# Reading a Minibinder Interface: An XRE Family Transcriptional Regulator

The target is an XRE family transcriptional regulator from Paenibacillus; the sequence shown may be one domain of it.

Target sequence: MLPVYAKRLKEARLKAKLTQVEVRQNSGINNKTLSGYENGVSEPDYETLKVLCDLYGVTTDWVLGNTNNPHSELTKAERDLAGKVILGDDSFVDVPIEFEGRMLTNEEKIKLQELAKLILRKDS

Starting minibinder sequence: SAAARRIREAKALIDDLIEMAENGAPHLIPLLTALLRIGRRHAKSDASLEIQRELQKRIQEYEAKQ

Here is the predicted structure of the unmutated complex.
């Protein structure tokens, strides 16, 4: 039976739609070394684990089995922002928006909303 | 293709926003990080994953310069 970290590293890579070679190309981590992590033969050190988790978009806590949620909880500010960008209407540009103590300009709001639409669009 | 256009448009917006951060608006970096975290929870299409990887790469490059 594989350790939780090994199973979750492989799961995260596959969900990110990356081959082991692509992980090497994006991180420098040798694909034989990565295979050892995914098969439970060796353990990544903290810095290597952080690099892999950042690349795959999951938390180290999830990989290590400390939680069942692969993503950290959003802060209140992030949840408020998510509500505005997921609902996807033009109210985002029309409303004064503060994030972490800074007011957004209209140019910043327009570009942020357009990028959010491209990331969150269900169709391609 | 539509997916290629989507990715190209997103990369151009990322370029613009990173340039703005470099030119006096560094508060945009936490906003882009927040958007990336939102996307990772909600958007899993091939095109979205590629955009998210580009965004993360550009944020990491910016932070390494600081």
């Amino acid at each position: 039976m594989l350790p939780v970290y090994a199973k979750r590293l492989k799961e995260a890579r596959l969900k990110a739609k990356l081959t082991q070679v692509e992980v090497r190309q994006n991180s420098g981590i040798n694909n034989k070394t990565l295979s050892g992590y995914e098969n439970g033969v060796s353990e990544p050190d903290y810095e290597t684990l952080k690099v892999l988790c950042d690349l795959y978009g999951v938390t180290t806590d999830w990989v290590l089995g400390n939680t069942n949620n692969p993503h950290s909880e959003l802060t209140k500010a992030e949840r408020d922002l998510a509500g505005k960008v997921i609902l996807g209407d033009d109210s985002f540009v029309d409303v004064p928006i503060e994030f972490e103590g800074r007011m957004l300009t209209n140019e910043e709001k327009i570009k942020l909303q357009e990028l959010a639409k491209l990331i969150l669009r269900k169709d391609s | 293709s539509a997916a290629a256009r989507r990715i190209r448009e997103a990369k151009a917006l990322i370029d613009d926003l990173i340039e703005m951060a470099e030119n006096g608006a560094p508060h945009l970096i936490p906003l882009l990080t927040a958007l990336l975290r939102i996307g990772r929870r909600h958007a899993k299409s091939d095109a979205s994953l590629e955009i998210q990887r580009e965004l993360q790469k550009r944020i990491q490059e910016y932070e390494a310069k600081q």

Every structure and every change in binding described here comes from computational prediction, and none has been measured at the bench.

## The third helix near Ile119

The first design changes glutamine 52 to methionine, in the binder's third helix. There is reason to expect that this mutation makes binding to the target neither stronger nor weaker. Gln52 only grazes the target's Ile119, whereas Met52 rests firmly against it. Methionine is apolar and suits an isoleucine neighbor, but one improved contact at this spot is probably too little to shift the balance. The starting design remains the template.

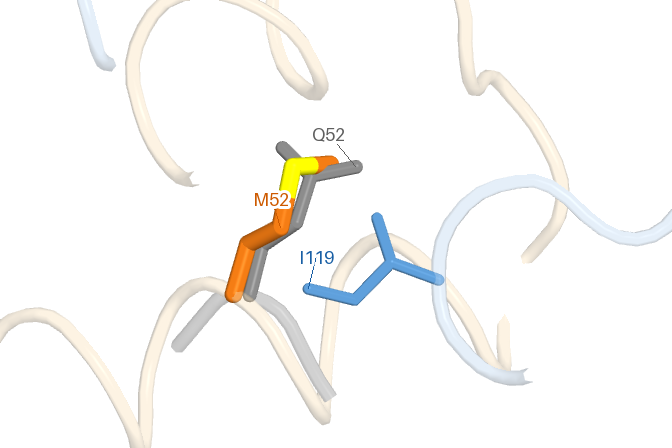
Glutamine 52 to methionine, with the old side chain in gray, the new one in orange and the target's Ile119 in blue. Throughout, dashed lines are the polar contacts of just the one model drawn; the description keeps to bonds found in a majority of the models.

## Along the middle helix

The next design changes glycine 39 to leucine, late in the binder's second helix. Taken alone, this variant may well bind the target as tightly as the template. Gly39 has no side chain and makes only marginal contact with the target's Ile119 and Leu120. Leu39 lies against both, and against Ala116. Meanwhile the binder's Leu35 gives up Ala116 and Ile119 and gains Val85. The likeliest reading is that the new apolar contacts are offset by those lost nearby. The template is unchanged.

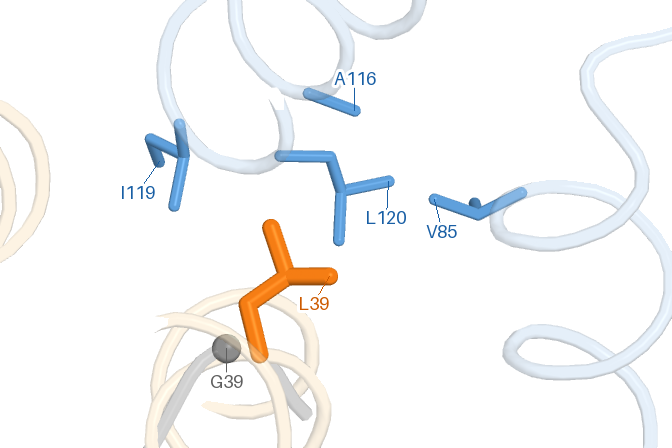
Glycine 39 to leucine, with the target's Val85, Ala116, Ile119 and Leu120.

Two mutations come together in the following design: histidine 27 to tyrosine, at the start of the second helix, and isoleucine 51 to tyrosine, in the third. Relative to the template, the pair is predicted to leave the association with the target unaltered. Tyr27 keeps the contact with the target's Arg102 and the hydrogen bond to Glu108 that His27 made. Tyr51 still lies against Leu118 and Ile119, as Ile51 did. This carry-over may be why so little changes, even though the binder's Arg6 loses its hydrogen bonds to the target's backbone. The template stays as it was.

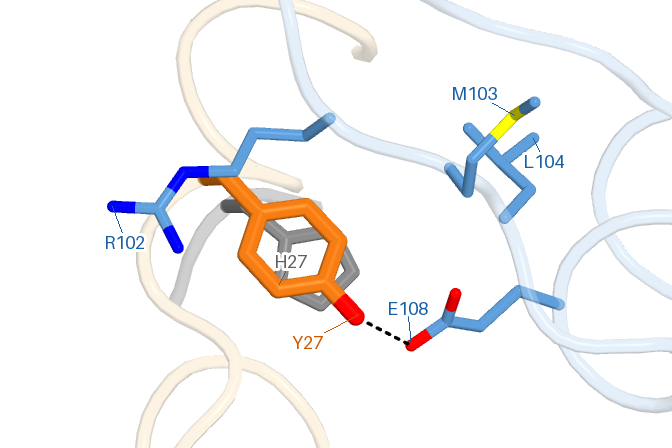
Histidine 27 to tyrosine, with the target's Arg102, Met103, Leu104 and Glu108.

Leucine 28 to tyrosine comes next, one position further along the second helix. On this prediction, the mutation would make binding stronger. The old and new side chains both rest against the target's Glu108, so the list of contacts does not itself explain the gain. One plausible inference is that tyrosine, with its polar hydroxyl, is a better companion for an acidic residue than wholly apolar leucine. The design with Tyr28 becomes the template.

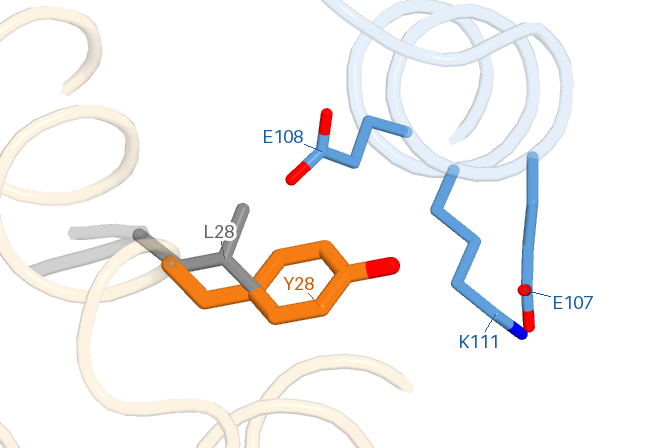
Leucine 28 to tyrosine, with the target's Glu107, Glu108 and Lys111.

Another pair follows: isoleucine 38 to leucine, in the second helix, and arginine 53 to glutamine, in the third. There is reason to expect that together they make binding to the target weaker. Ile38 nestles against the target's Leu81, Ala82 and Ile86; Leu38 keeps only Ala82 and picks up Leu74. Arg53 hydrogen-bonds to the backbone of the target's Ala16 and lies against Leu18 and Leu55, while Gln53 keeps only Leu18. The combined loss of contacts probably accounts for the drop, but the design cannot say which mutation matters more. The Tyr28 template is retained.

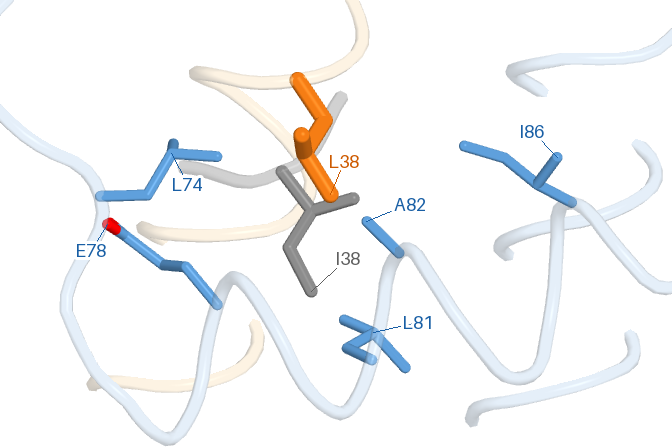
Isoleucine 38 to leucine, with the target's Leu74, Glu78, Leu81, Ala82 and Ile86.

Still in the second helix, leucine 31 and leucine 32 are both changed to valine. Taken together, the two mutations may well leave the design binding the target far less tightly than the template. Leu31 sits against the target's Phe99 and Leu104; Val31 keeps Phe99, loses Leu104 and touches Leu81. Position 32 makes only slight contact in either form. Valine is smaller than leucine, so poorer filling of the apolar surface is a reasonable explanation, though the two positions are not separated. The template does not change.

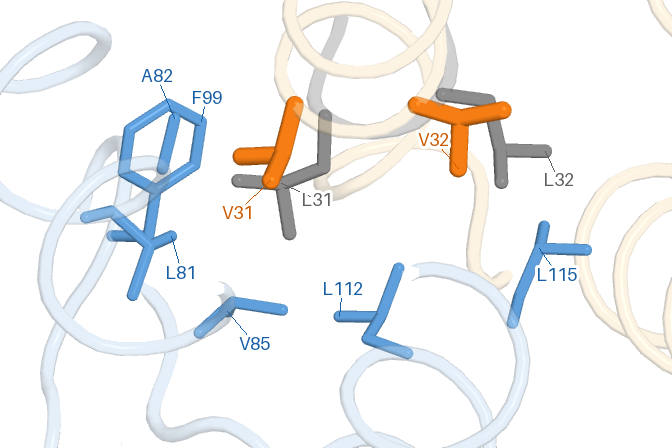
Leucines 31 and 32 to valine, with the old binder laid onto the new pose and the target's Leu81, Ala82, Val85, Phe99, Leu112 and Leu115.

## The polar cluster around Arg37

Arginine 37 to proline alters the second helix where it meets a polar part of the target. Relative to the template, this mutation is predicted to weaken the association with the target greatly. Arg37 forms a salt bridge with the target's Glu78 and hydrogen bonds to Ser72 and to the backbone of Glu73. Pro37 has no lasting contact with the target at all. Losing the positive charge beside Glu78 is the likely cause, though proline also fits poorly within a helix. Arg37 stays in the template.

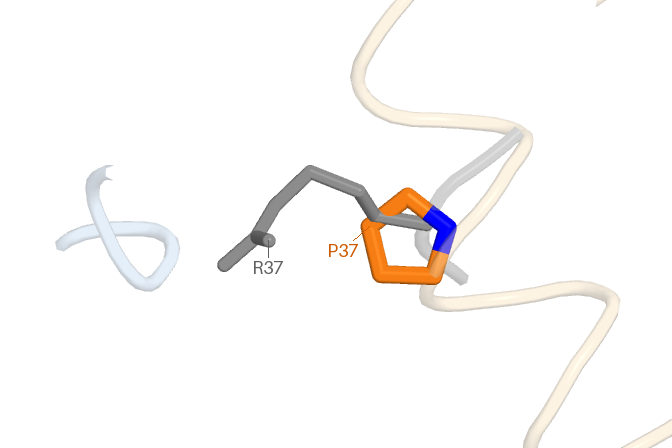
Arginine 37 to proline, with the old binder laid onto the new pose and no target residue near enough to be drawn.

## Apolar contacts of the first two helices

The next design joins isoleucine 14 to glutamate, in the first helix, with alanine 34 to glycine, in the second. On this prediction, the pair would make binding much weaker. Glu14 still lies against the target's Leu115, as Ile14 did, but now places a charge beside an apolar side chain. Ala34 touches the target's Glu78 and Phe99; Gly34 loses Phe99 and merely brushes Glu78. The mismatch at position 14 offers a plausible reason, yet the share of each mutation remains unknown. The template holds.

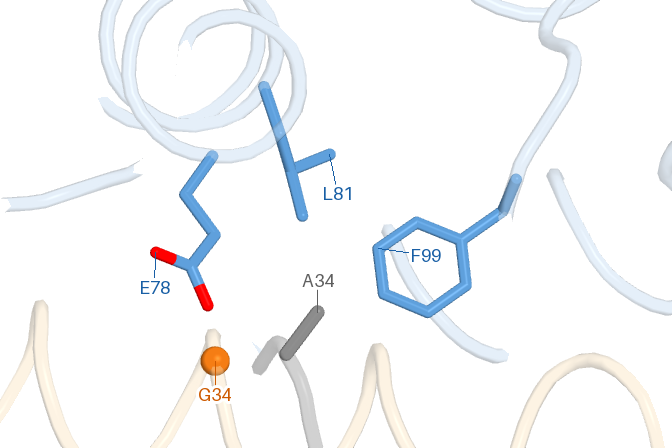
Alanine 34 to glycine, with the target's Glu78, Leu81 and Phe99.

Isoleucine 38 to arginine and glycine 39 to alanine are then made side by side. There is reason to expect that this pair makes binding to the target far weaker. Arg38 keeps the contact with the target's Ile86 but loses Leu81 and Ala82, while Ala39 gains Ile119. The binder also shifts in its modelled position. A charged arginine is poorly suited to this apolar patch, which probably contributes, although the mutations were not tested apart. The template is kept.

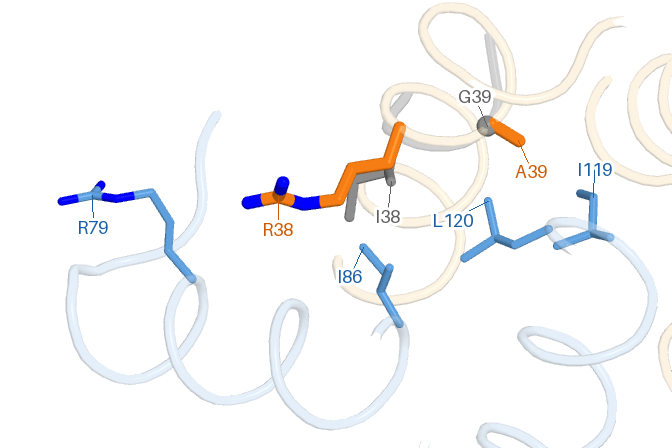
Isoleucine 38 to arginine and glycine 39 to alanine, with the old binder laid onto the new pose and the target's Arg79, Ile86, Ile119 and Leu120.

## The third helix near Lys17

Here aspartate 46 to glutamine, at the start of the third helix, is combined with glutamine 52 to methionine. Taken together, these mutations may well let the design bind the target more tightly than the template. Asp46 forms a salt bridge with the target's Lys17; Gln46 gives that up but still rests against the lysine. Met52 contacts Ile119, as Gln52 does in this template. These contacts do not explain the gain. Methionine 52 alone made no predicted difference in the starting design, which points towards Gln46 or the combination without settling the matter. The design with Gln46 and Met52, alongside Tyr28, becomes the template.

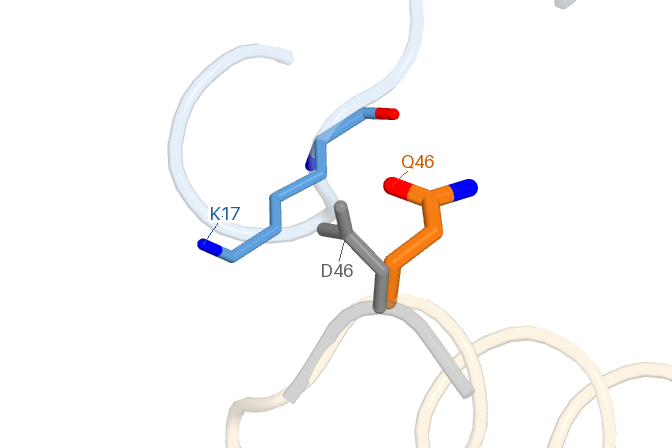
Aspartate 46 to glutamine, with the target's Lys17.

## Polar and apolar positions across the three helices

Arginine 37 to isoleucine is paired with glutamine 56 to leucine, in the third helix. Relative to the template, the two are predicted to weaken the association with the target greatly. Ile37 keeps only the target's Leu74, losing the salt bridge with Glu78 and both hydrogen bonds. Leu56 lies against Asp54 and Leu55 but loses the hydrogen bond to the backbone of Asp54. The missing charge at position 37 is again a likely factor, though the leucine may share the blame. The template is unaltered.

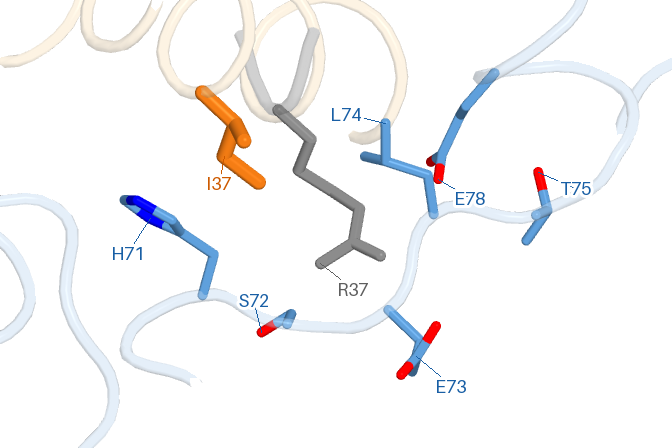
Arginine 37 to isoleucine, with the target's His71, Ser72, Glu73, Leu74, Thr75 and Glu78.

Methionine 20 to leucine lies at the end of the first helix. On this prediction, the mutation would make binding no different. Met20 skims the target's Glu107 and Lys111, while Leu20 sits more closely against Lys111 alone. Both side chains are apolar and similar in size, which may be why the exchange matters so little. Met20 remains in the template.

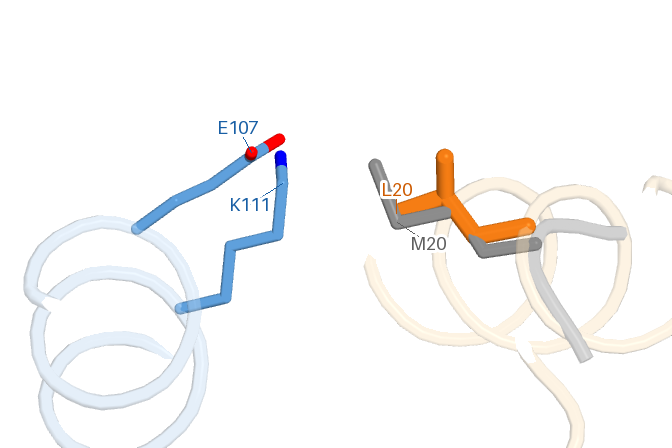
Methionine 20 to leucine, with the target's Glu107 and Lys111.

Leucine 31 to tyrosine is now joined by arginine 53 to histidine. There is reason to expect that together they make binding to the target far weaker. Tyr31 keeps Phe99 and Leu104, adds Leu81 and Leu112, and hydrogen-bonds to the backbone of Phe99, so its own contacts give no hint of harm. His53 keeps Leu18 but loses Leu55 and the hydrogen bond to the backbone of Ala16. That loss may contribute, but the pair leaves the cause open. The template persists.

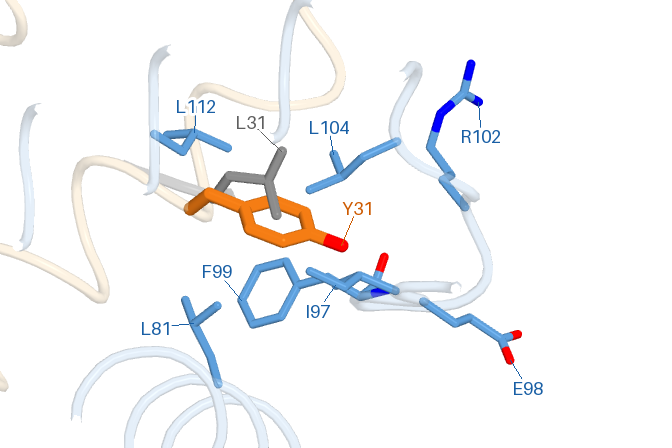
Leucine 31 to tyrosine, with the target's Leu81, Ile97, Glu98, Phe99, Arg102, Leu104 and Leu112.

Methionine 52 to phenylalanine returns to the third helix. Taken alone, this variant may well bind the target far less tightly than the template. Met52 rests against the target's Ile119, but Phe52 keeps no steady contact. Nearby, the binder's Ala43 loses Ile119 and its Ile51 loses Leu118. The rigid, bulkier ring probably fits this site poorly. Met52 is retained.

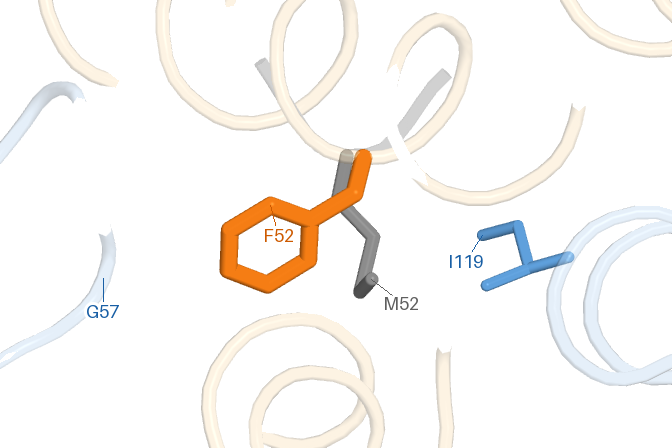
Methionine 52 to phenylalanine, with the target's Gly57 and Ile119.

Leucine 35 to tyrosine sits at the center of the second helix. Relative to the template, it is predicted to weaken the association with the target greatly. Tyr35 keeps all of Leu35's contacts, with Leu112, Leu115, Ala116 and Ile119, and adds Val85 and a hydrogen bond to the backbone of Leu112. Its direct contacts therefore do not explain the result. Elsewhere, Ala34 loses Phe99, Arg37 loses its hydrogen bond to Ser72 and Ile38 loses Leu81, so the larger side chain may be disturbing its neighbors. The template keeps Leu35.

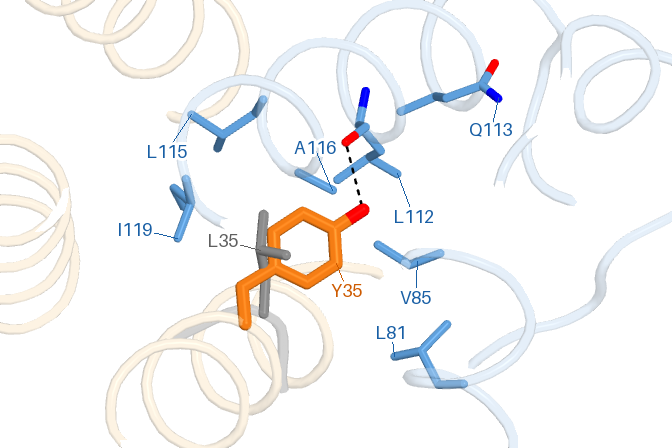
Leucine 35 to tyrosine, with the target's Leu81, Val85, Leu112, Gln113, Leu115, Ala116 and Ile119.

Serine 48 and glutamine 60, both in the third helix, are changed to tyrosine together. On this prediction, the pair would make binding much weaker. Ser48 hydrogen-bonds to the backbone of the target's Ile119; Tyr48 touches Ile119 but loses that bond. Gln60 hydrogen-bonds to Asp54, and Tyr60 makes no steady contact. Lost polar contacts are a reasonable explanation, without showing which position dominates. The template stands.

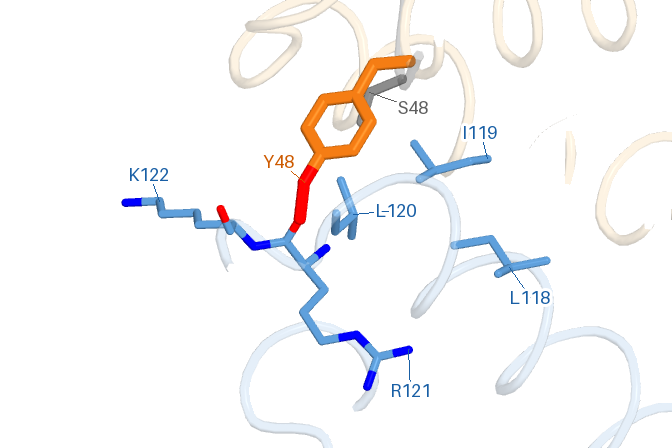
Serine 48 to tyrosine, with the target's Leu118, Ile119, Leu120 and Arg121.

## The best design

The best design is the template carrying Tyr28, Gln46 and Met52. It is predicted to bind far more tightly than the starting design.

Final binder sequence: SAAARRIREAKALIDDLIEMAENGAPHYIPLLTALLRIGRRHAKSQASLEIMRELQKRIQEYEAKQ

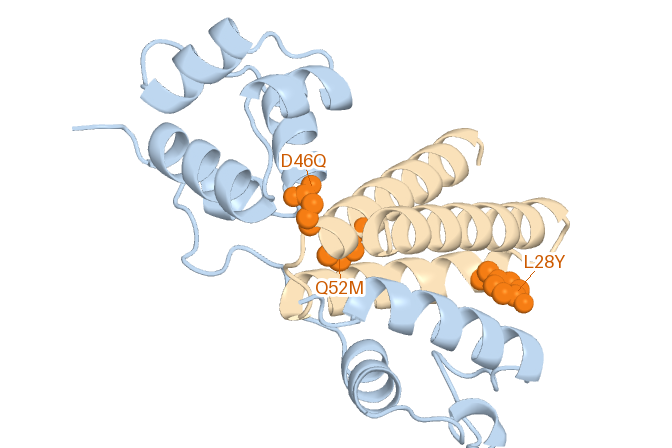
The whole final complex, with the target in pale blue, the binder in pale orange and the side chains that differ from the start as orange spheres.

## What this target wants from a binder

The predictions favor a positively charged arginine at position 37, facing the target's Glu78, Ser72 and Glu73. Both replacements there, proline and isoleucine, fare far worse, although isoleucine came with a second mutation.

Along the second helix, they favor leucine at 35 and, less certainly, leucine at 31 and isoleucine at 38, against the target's apolar surface. Extra contacts are no guarantee: tyrosine 35 gains some and still falls far behind. Ile14 and Ala34 also look worth keeping, but they were changed only together.

In the third helix, position 52 accepts glutamine or methionine but not phenylalanine. Arg53, which reaches the backbone of Ala16, seems valuable, as do Ser48, Gln56 and Gln60, though each was tested only alongside another mutation. Near Lys17, glutamine 46 with methionine 52 is favored over the original pair, so a salt bridge is not always the better choice.

Tyrosine at 28, beside Glu108, is the one single mutation with a predicted gain. Positions 20 and 39 tolerate leucine, and 27 and 51 tolerate tyrosine as a pair. What the predictions advise against is losing Arg37's charge, placing charge on the apolar patches, and forcing bulky rings into positions 35 and 52.